Designing a minibinder against a bacterial restriction endonuclease

Target sequence: MNELQELASLIKQRNQIDSLISVIINRPAIIGHTGEYIASRIFGIRLAESASHKGIDGYFTDGSLQGRSVNIKWYTKKTGLLDINPDCLPDYFLVMTGGKGSAVSSKGKTLPWCIKHVYLFDAAELVNELAARGVGIGIATSVKKDMWEQAEIYPVQRNRLFEVNEEMARQLRLFDF

Starting binder sequence: HKSKLVKTIESKIDIYAIILGIAEEIDDDKLTDIAAKLFRTSELLVEELEQQGDKEKAQELFNKLVKILQ

Predicted complex (target, then binder):
């Protein structure tokens, strides 16, 4: 089997897997849509269907944050950079990340989709702290380690804005490959 | 026909990807700050390229720049 024949076979298998995922999440099987589905089911978030307005992916349905808006992000690895649109700020950023990357550039390599950490930022507090530190806000906003640590809700519960209970933790572990 | 501006943007995108990769591995706040500045500089140069009328190339380079964050 030549390399083109092997590639064609692999693409066919990938198309089938993507189709199966898209049936589960009822959207095209890209990381953003998949992450939004996972977060909505685990954390109790109603996804916004009219979200032509960037910055708000949904609203919490339960608990102390009920009714509050949220932007959901899933990064394949934690970079320290966070995409913040100051023109359309949600109440919260919910950020799921994979593990650490390699010092050697991973350019051109596919990283696995996994959830190793979950962070919840109060968006107004985050923006205020960044401004106090003189940090520019945008697509590549530099958020320092101490700010990420204070926002963590999984696997270590450092943030008291949202409690990750045993059921949520069990469900998150399904994606901790 | 590549302009000097396009080559400059491409070079900065390459450097940005390398610095970001190192910052991620060693979890270094200073390298993360440098990566953020490189992104901003590249973004401004892409805007300059667009203002020069090369909108298609500017969009291509901007998409490449953003994709590295994903």
């Amino acid at each position: 089997m030549n390399e083109l024949q092997e590639l064609a076979s692999l693409i066919k298998q990938r198309n089938q897997i993507d189709s199966l995922i898209s049936v589960i999440i009822n959207r095209p099987a890209i990381i953003g849509h998949t992450g939004e589905y996972i977060a909505s089911r685990i954390f109790g978030i109603r996804l916004a269907e009219s979200a032509s307005h960037k910055g708000i992916d949904g609203y919490f349905t339960d608990g102390s944050l009920q009714g509050r808006s949220v932007n959901i992000k899933w990064y394949t690895k934690k970079t320290g950079l966070l995409d913040i649109n100051p023109d359309c700020l949600p109440d919260y950023f919910l950020v799921m990340t994979g593990g650490k990357g390699s010092a050697v550039s991973s350019k051109g390599k596919t990283l696995p989709w996994c959830i190793k950490h979950v962070y919840l930022f109060d968006a107004a507090e985050l923006v205020n702290e960044l401004a106090a530190r003189g940090v520019g806000i945008g697509i590549a906003t530099s958020v320092k380690k101490d700010m990420w640590e204070q926002a963590e809700i999984y696997p270590v519960q450092r943030n008291r804005l949202f409690e990750v209970n045993e059921e949520m933790a069990r469900q998150l572990r399904l994606f901790d490959f | 026909h590549k302009s000097k501006l396009v080559k400059t943007i491409e070079s900065k995108i390459d450097i940005y990807a390398i610095i970001l990769g190192i910052a991620e591995e060693i979890d270094d706040d200073k390298l993360t700050d440098i990566a953020a500045k490189l992104f901003r500089t590249s973004e401004l140069l892409v805007e300059e390229l667009e203002q020069q009328g090369d909108k298609e190339k500017a969009q291509e380079l901007f998409n490449k720049l953003v994709k590295i964050l994903q």

All structures and binding effects described here are computed, and none has been measured.

Candidate 1. Here's what L69F does to the starting binder, our first baseline: it lowers predicted affinity sharply. Binder Leu69, at the end of helix 3, rests against target Leu81 and Ile139. With phenylalanine there, the complex has no reliable modelled arrangement. A ring suits hydrophobic neighbours in principle, but this binder may not accommodate its bulk. Leu69 stays.

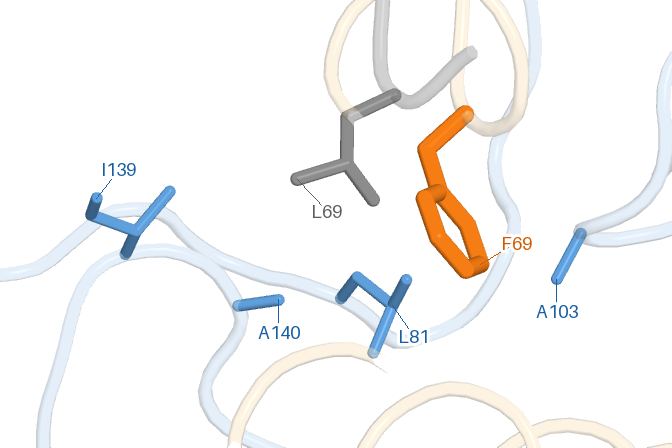
L69F near target Leu81, Ile139 and Ala140, with the old side chain gray, the new one orange and target residues blue. These views use one predicted model apiece and draw its polar contacts as dashes; some don't hold up in repeat predictions, and the text doesn't count them.

Candidate 2. Introduce Y16F and what you get is an improvement in predicted binding. In helix 1, binder Tyr16 only grazes target Leu81, whereas Phe16 packs against it. Removing the hydroxyl plausibly lets the ring settle against a nonpolar side chain. Elsewhere, binder Glu25 loses contact with target Ser102, and binder Asp27 loses its salt bridge to target Lys78. Y16F enters the baseline.

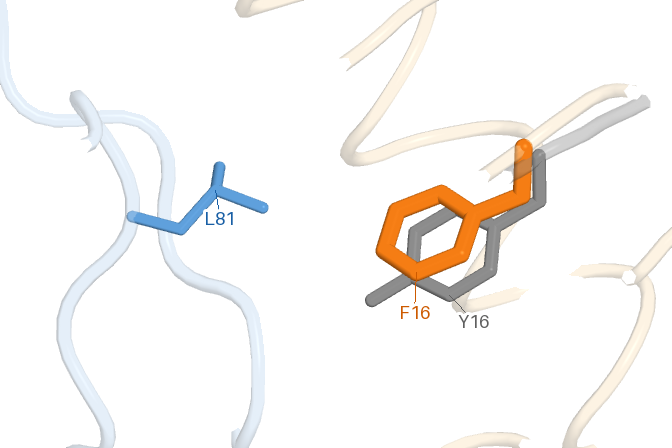
Y16F beside target Leu81.

Candidate 3. Variant L69F, now with Phe16 present, assessed against the target: a predicted gain in affinity. Binder Leu69 contacts target Leu81, Ile139 and Ala140; Phe69 keeps these and reaches Thr79. Binder Asp27 gains a salt bridge to target Lys100 and binder Gln70 meets target Tyr75, while binder Thr32 leaves Leu81. Only position 16 differs from candidate 1, so the effect of L69F depends on it, perhaps because both rings must fit around Leu81. L69F is carried forward.

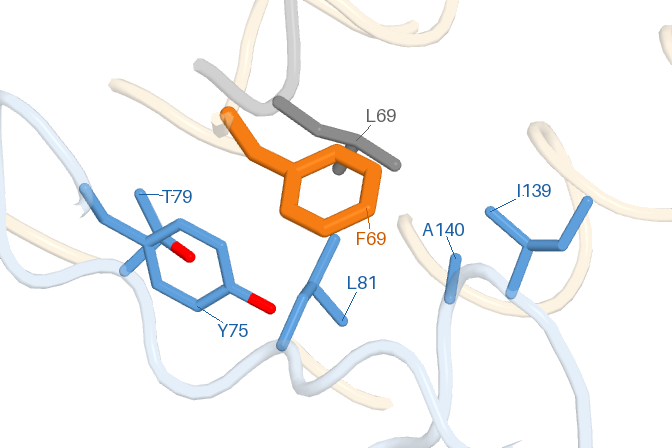
L69F among target Tyr75, Thr79, Leu81, Ile139 and Ala140.

Candidate 4. Here's what S11A does to this binder: it keeps predicted affinity about the same. Neither serine nor alanine at this helix 1 position makes lasting contact with the target, so the hydroxyl appears to matter little. The baseline retains Ser11.

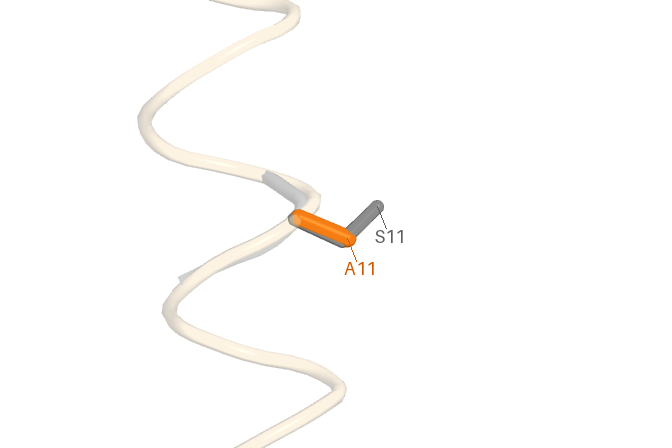
S11A, with no target residue near enough to draw.

Candidate 5. Introduce F16L and F39Y together and what you get is a steep decline in predicted binding. In the baseline, binder Phe16 lies against target Leu81, and binder Phe39, in helix 2, against target Ile139 and Ala140. The variant cannot be placed with confidence. Leucine offers less surface and tyrosine brings a hydroxyl to a nonpolar patch; either or both could be responsible. Neither is kept.

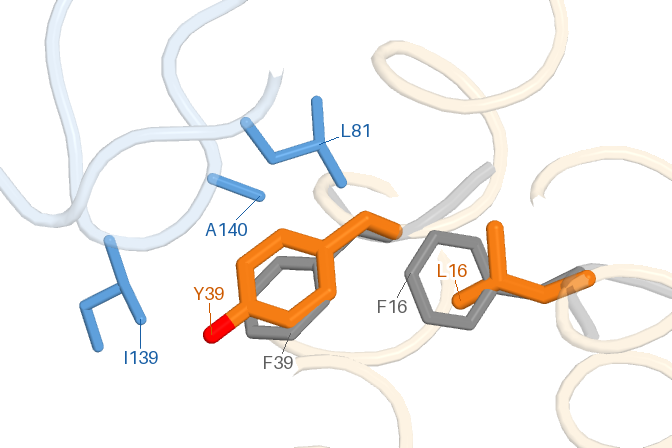
F16L and F39Y laid onto the baseline's pose, with target Leu81, Ile139 and Ala140.

Candidate 6. Variant K57E, set against the target: essentially no change in predicted affinity. This helix 3 position has no persistent target contact before or after, which probably explains why reversing its charge is tolerated. Lys57 remains.

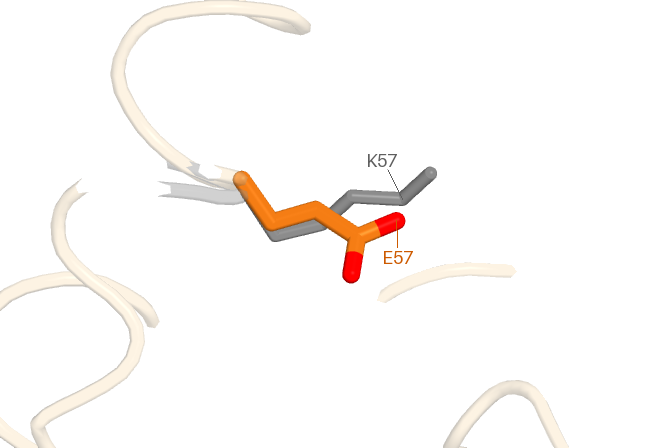
K57E, with no target residue within drawing range.

Candidate 7. Here's what D14E does to this binder: it lowers predicted affinity greatly. Binder Asp14, in helix 1, brushes target Lys107, while the longer Glu14 holds no steady contact. Losing so marginal an interaction does not explain so large a drop. The baseline stands.

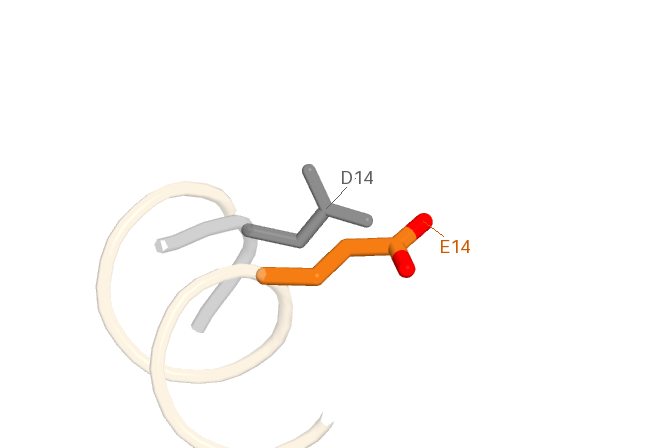
D14E with the old binder laid onto the new pose and no target residue close enough to draw.

Candidate 8. Introduce D14E together with E24T and what you get is better predicted binding. Binder Glu14 again lacks a stable partner. In helix 1, binder Glu24 contacts target Lys77, Thr79 and Gly101, forming a salt bridge with Lys77; Thr24 gives these up and packs against target Lys100. Binder Phe69 also loses touch with target Thr79. Since D14E alone fares badly, the comparison points to E24T, whose shorter, uncharged side chain may fit these target loops more easily. Both substitutions join the baseline.

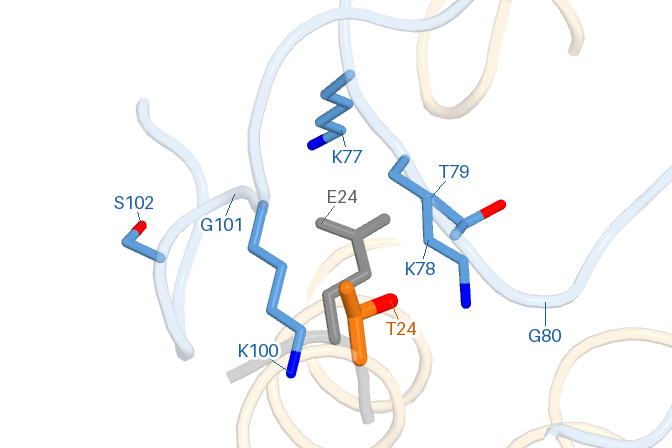
E24T amid target Lys77, Thr79, Lys100, Gly101 and their neighbours.

Candidate 9. Variant F39W, evaluated against the target: a large predicted loss in affinity. Binder Trp39 contacts target Ile139 and Ala140 just as Phe39 does, so the contacts alone do not account for the loss. The larger indole may fit this patch less well. Phe39 stays.

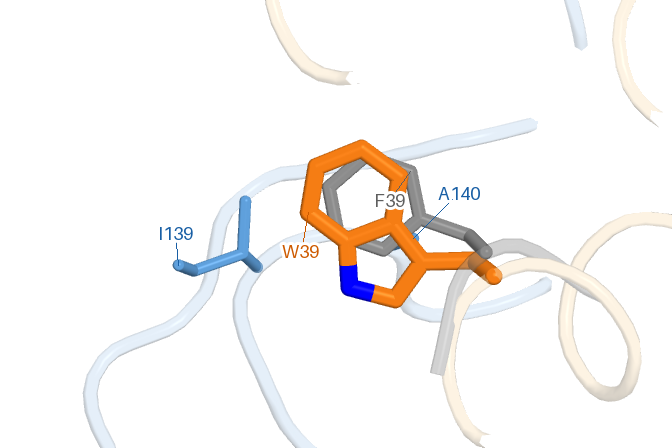
F39W beside target Ile139 and Ala140.

Candidate 10. Here's what L20Y does to this binder: it lowers predicted affinity. Binder Leu20, in helix 1, packs against target Thr79 and Leu81. Tyr20 keeps Leu81, reaches Lys77 and hydrogen bonds to Thr79. Binder Glu25 and Asp29 gain contacts with target Ser102 and Lys145, respectively. However, the salt bridge from binder Asp27 switches from target Lys100 to Lys78, and binder Gln70 loses a hydrogen bond to target Asp83. The ring seems to shift the interface at a cost its new contacts cannot repay. Leu20 is retained.

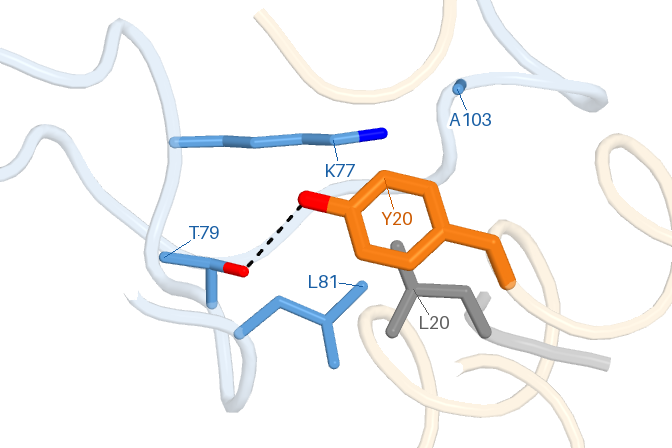
L20Y with target Lys77, Thr79, Leu81 and Ala103.

Candidate 11. Introduce G21F and what you get is a severe decline in predicted binding. Binder Gly21, in helix 1, lightly touches target Ser102 and Ala103, and Phe21 yields no dependable complex. Where even glycine reaches the target, there is probably little room for a ring. Gly21 remains.

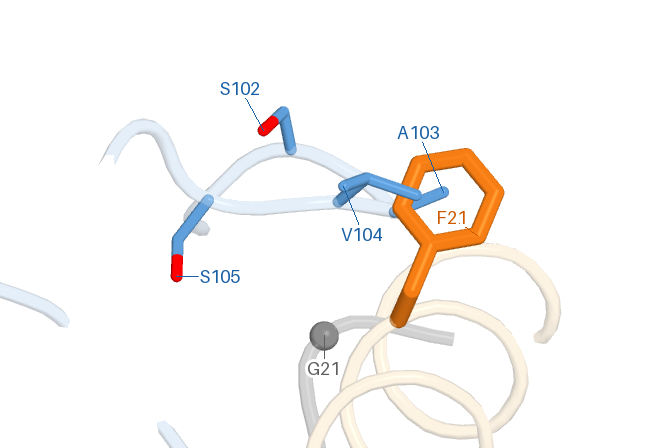
G21F laid onto the baseline's pose, beside target Ser102, Ala103, Val104 and Ser105.

Candidate 12. Variant T32I, modelled against the target: a loss in affinity. Binder Thr32, in helix 2, sits against target Gly80 and Ser142. Ile32 keeps both and adds Leu81, and binder Asp33 gains a salt bridge to target Lys144. These additions do not explain the decline, though a smaller, polar side chain may better suit a site beside backbone and serine. Thr32 stays.

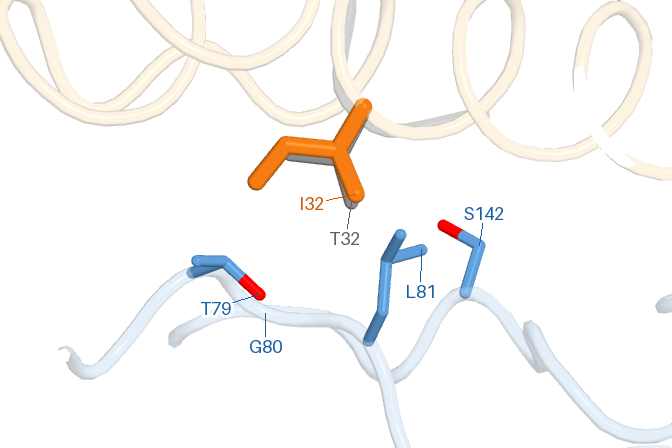
T32I among target Thr79, Gly80, Leu81 and Ser142.

Candidate 13. Here's what G21M combined with Q70A does to this binder: it lowers predicted affinity drastically. No trustworthy bound arrangement emerges. Methionine adds bulk at binder position 21, beside target Ser102 and Ala103. At the binder's C-terminus, alanine removes the side chain of Gln70, which lies against target Tyr75 and hydrogen bonds to Asp83. Crowding would agree with candidate 11, but the two effects cannot be separated. Both are dropped.

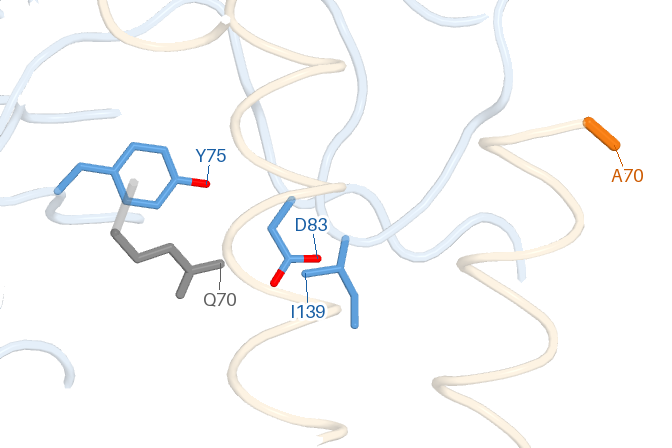
Q70A laid onto the baseline's pose, near target Tyr75, Asp83 and Ile139.

Candidate 14. Introduce D27K with I68F and what you get is a major decline in predicted binding. Binder Asp27, in the loop after helix 1, forms a salt bridge with target Lys100 and contacts Lys145. Binder Ile68, in helix 3, hydrogen bonds through its backbone to target Lys77. The variant's placement is uncertain. Lys27 could repel the target lysines, and Phe68 could disturb the helix end, but neither is tested alone. The baseline is unchanged.

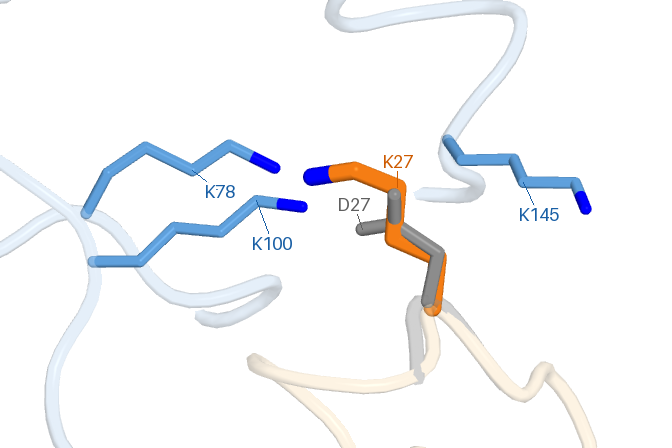
D27K laid onto the baseline's pose, among target Lys78, Lys100 and Lys145.

Candidate 15. Variant E14D, weighed against the target: no appreciable change in predicted affinity. Binder Glu14 has no steady partner, and the restored Asp14 merely skims target Ser106. With Thr24 present, either acid seems to serve, which supports crediting E24T for the gain in candidate 8. The baseline keeps Glu14.

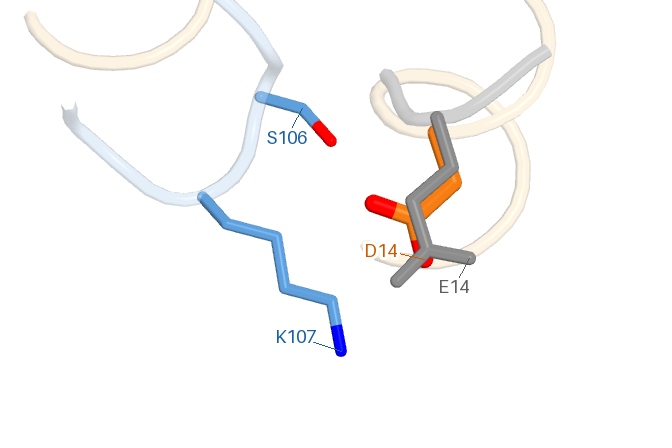
E14D near target Ser106 and Lys107.

Candidate 16. Here's what A36L does to this binder: it lowers predicted affinity steeply. Binder Ala36, in helix 2, makes glancing contact with target Leu81, Ala140 and Ser142. With Leu36, no convincing complex is found. What looks like a gap to fill may have room for little more than a methyl group. Ala36 stays.

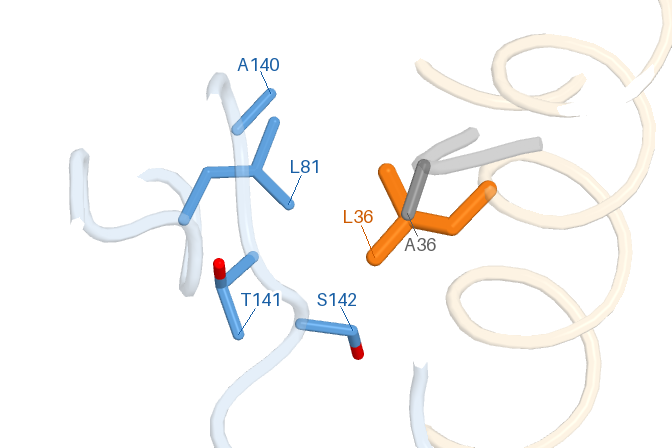
A36L among target Leu81, Ala140, Thr141 and Ser142.

Candidate 17. Introduce A17E and what you get is a large decline in predicted binding. Binder Ala17, in helix 1, just reaches target Ala103, and Glu17 leaves the binding arrangement unresolved. A longer, charged side chain may crowd this loop or be costly to shield from water. Ala17 is retained.

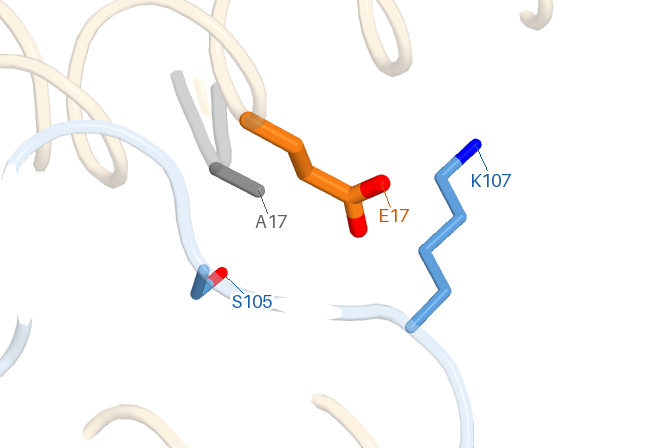
A17E laid onto the baseline's pose, near target Ser105 and Lys107.

The best design overall is candidate 8, which carries D14E, Y16F, E24T and L69F. Its predicted binding is far better than the starting binder's, and its interface is modelled with confidence.

Final binder sequence: HKSKLVKTIESKIEIFAIILGIATEIDDDKLTDIAAKLFRTSELLVEELEQQGDKEKAQELFNKLVKIFQ

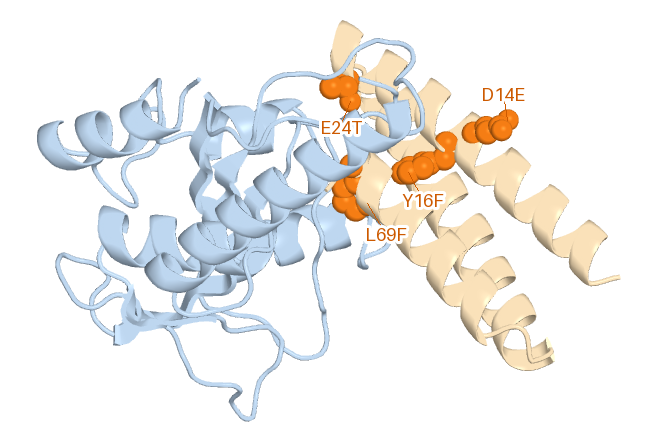
The final complex, with the target pale blue, the binder pale orange and side chains that differ from the start as orange spheres.

The predictions favor a closely fitted hydrophobic centre on this target. Binder Phe16, Leu20 and Phe69 gather around target Leu81, while binder Phe39, Phe62 and Phe69 cover Ile139, with Phe39 and Phe69 extending to Ala140. Phenylalanine at 69 helps with Phe16 but hurts with Tyr16. Leucine is preferred to tyrosine at 20, and phenylalanine to tryptophan at 39.

Around that centre, the predictions favor polar side chains. Binder Thr24 sits against target Lys100, and binder Thr32 against target Gly80 and Ser142. The modelled rim also pairs binder Asp27 with target Lys100, Asp29 with Lys144 and Lys145, Asp33 with Ser142, Gln70 with Tyr75 and Asp83, and the Ile68 backbone with Lys77, although these binder residues are not tested individually.

The predictions argue against enlarging binder Ala17, Gly21 or Ala36, replacing Thr32 with isoleucine, or combining Glu14 with Glu24. Positions 11 and 57 tolerate the substitutions tried. Throughout, fit appears to matter more than an added salt bridge or hydrogen bond.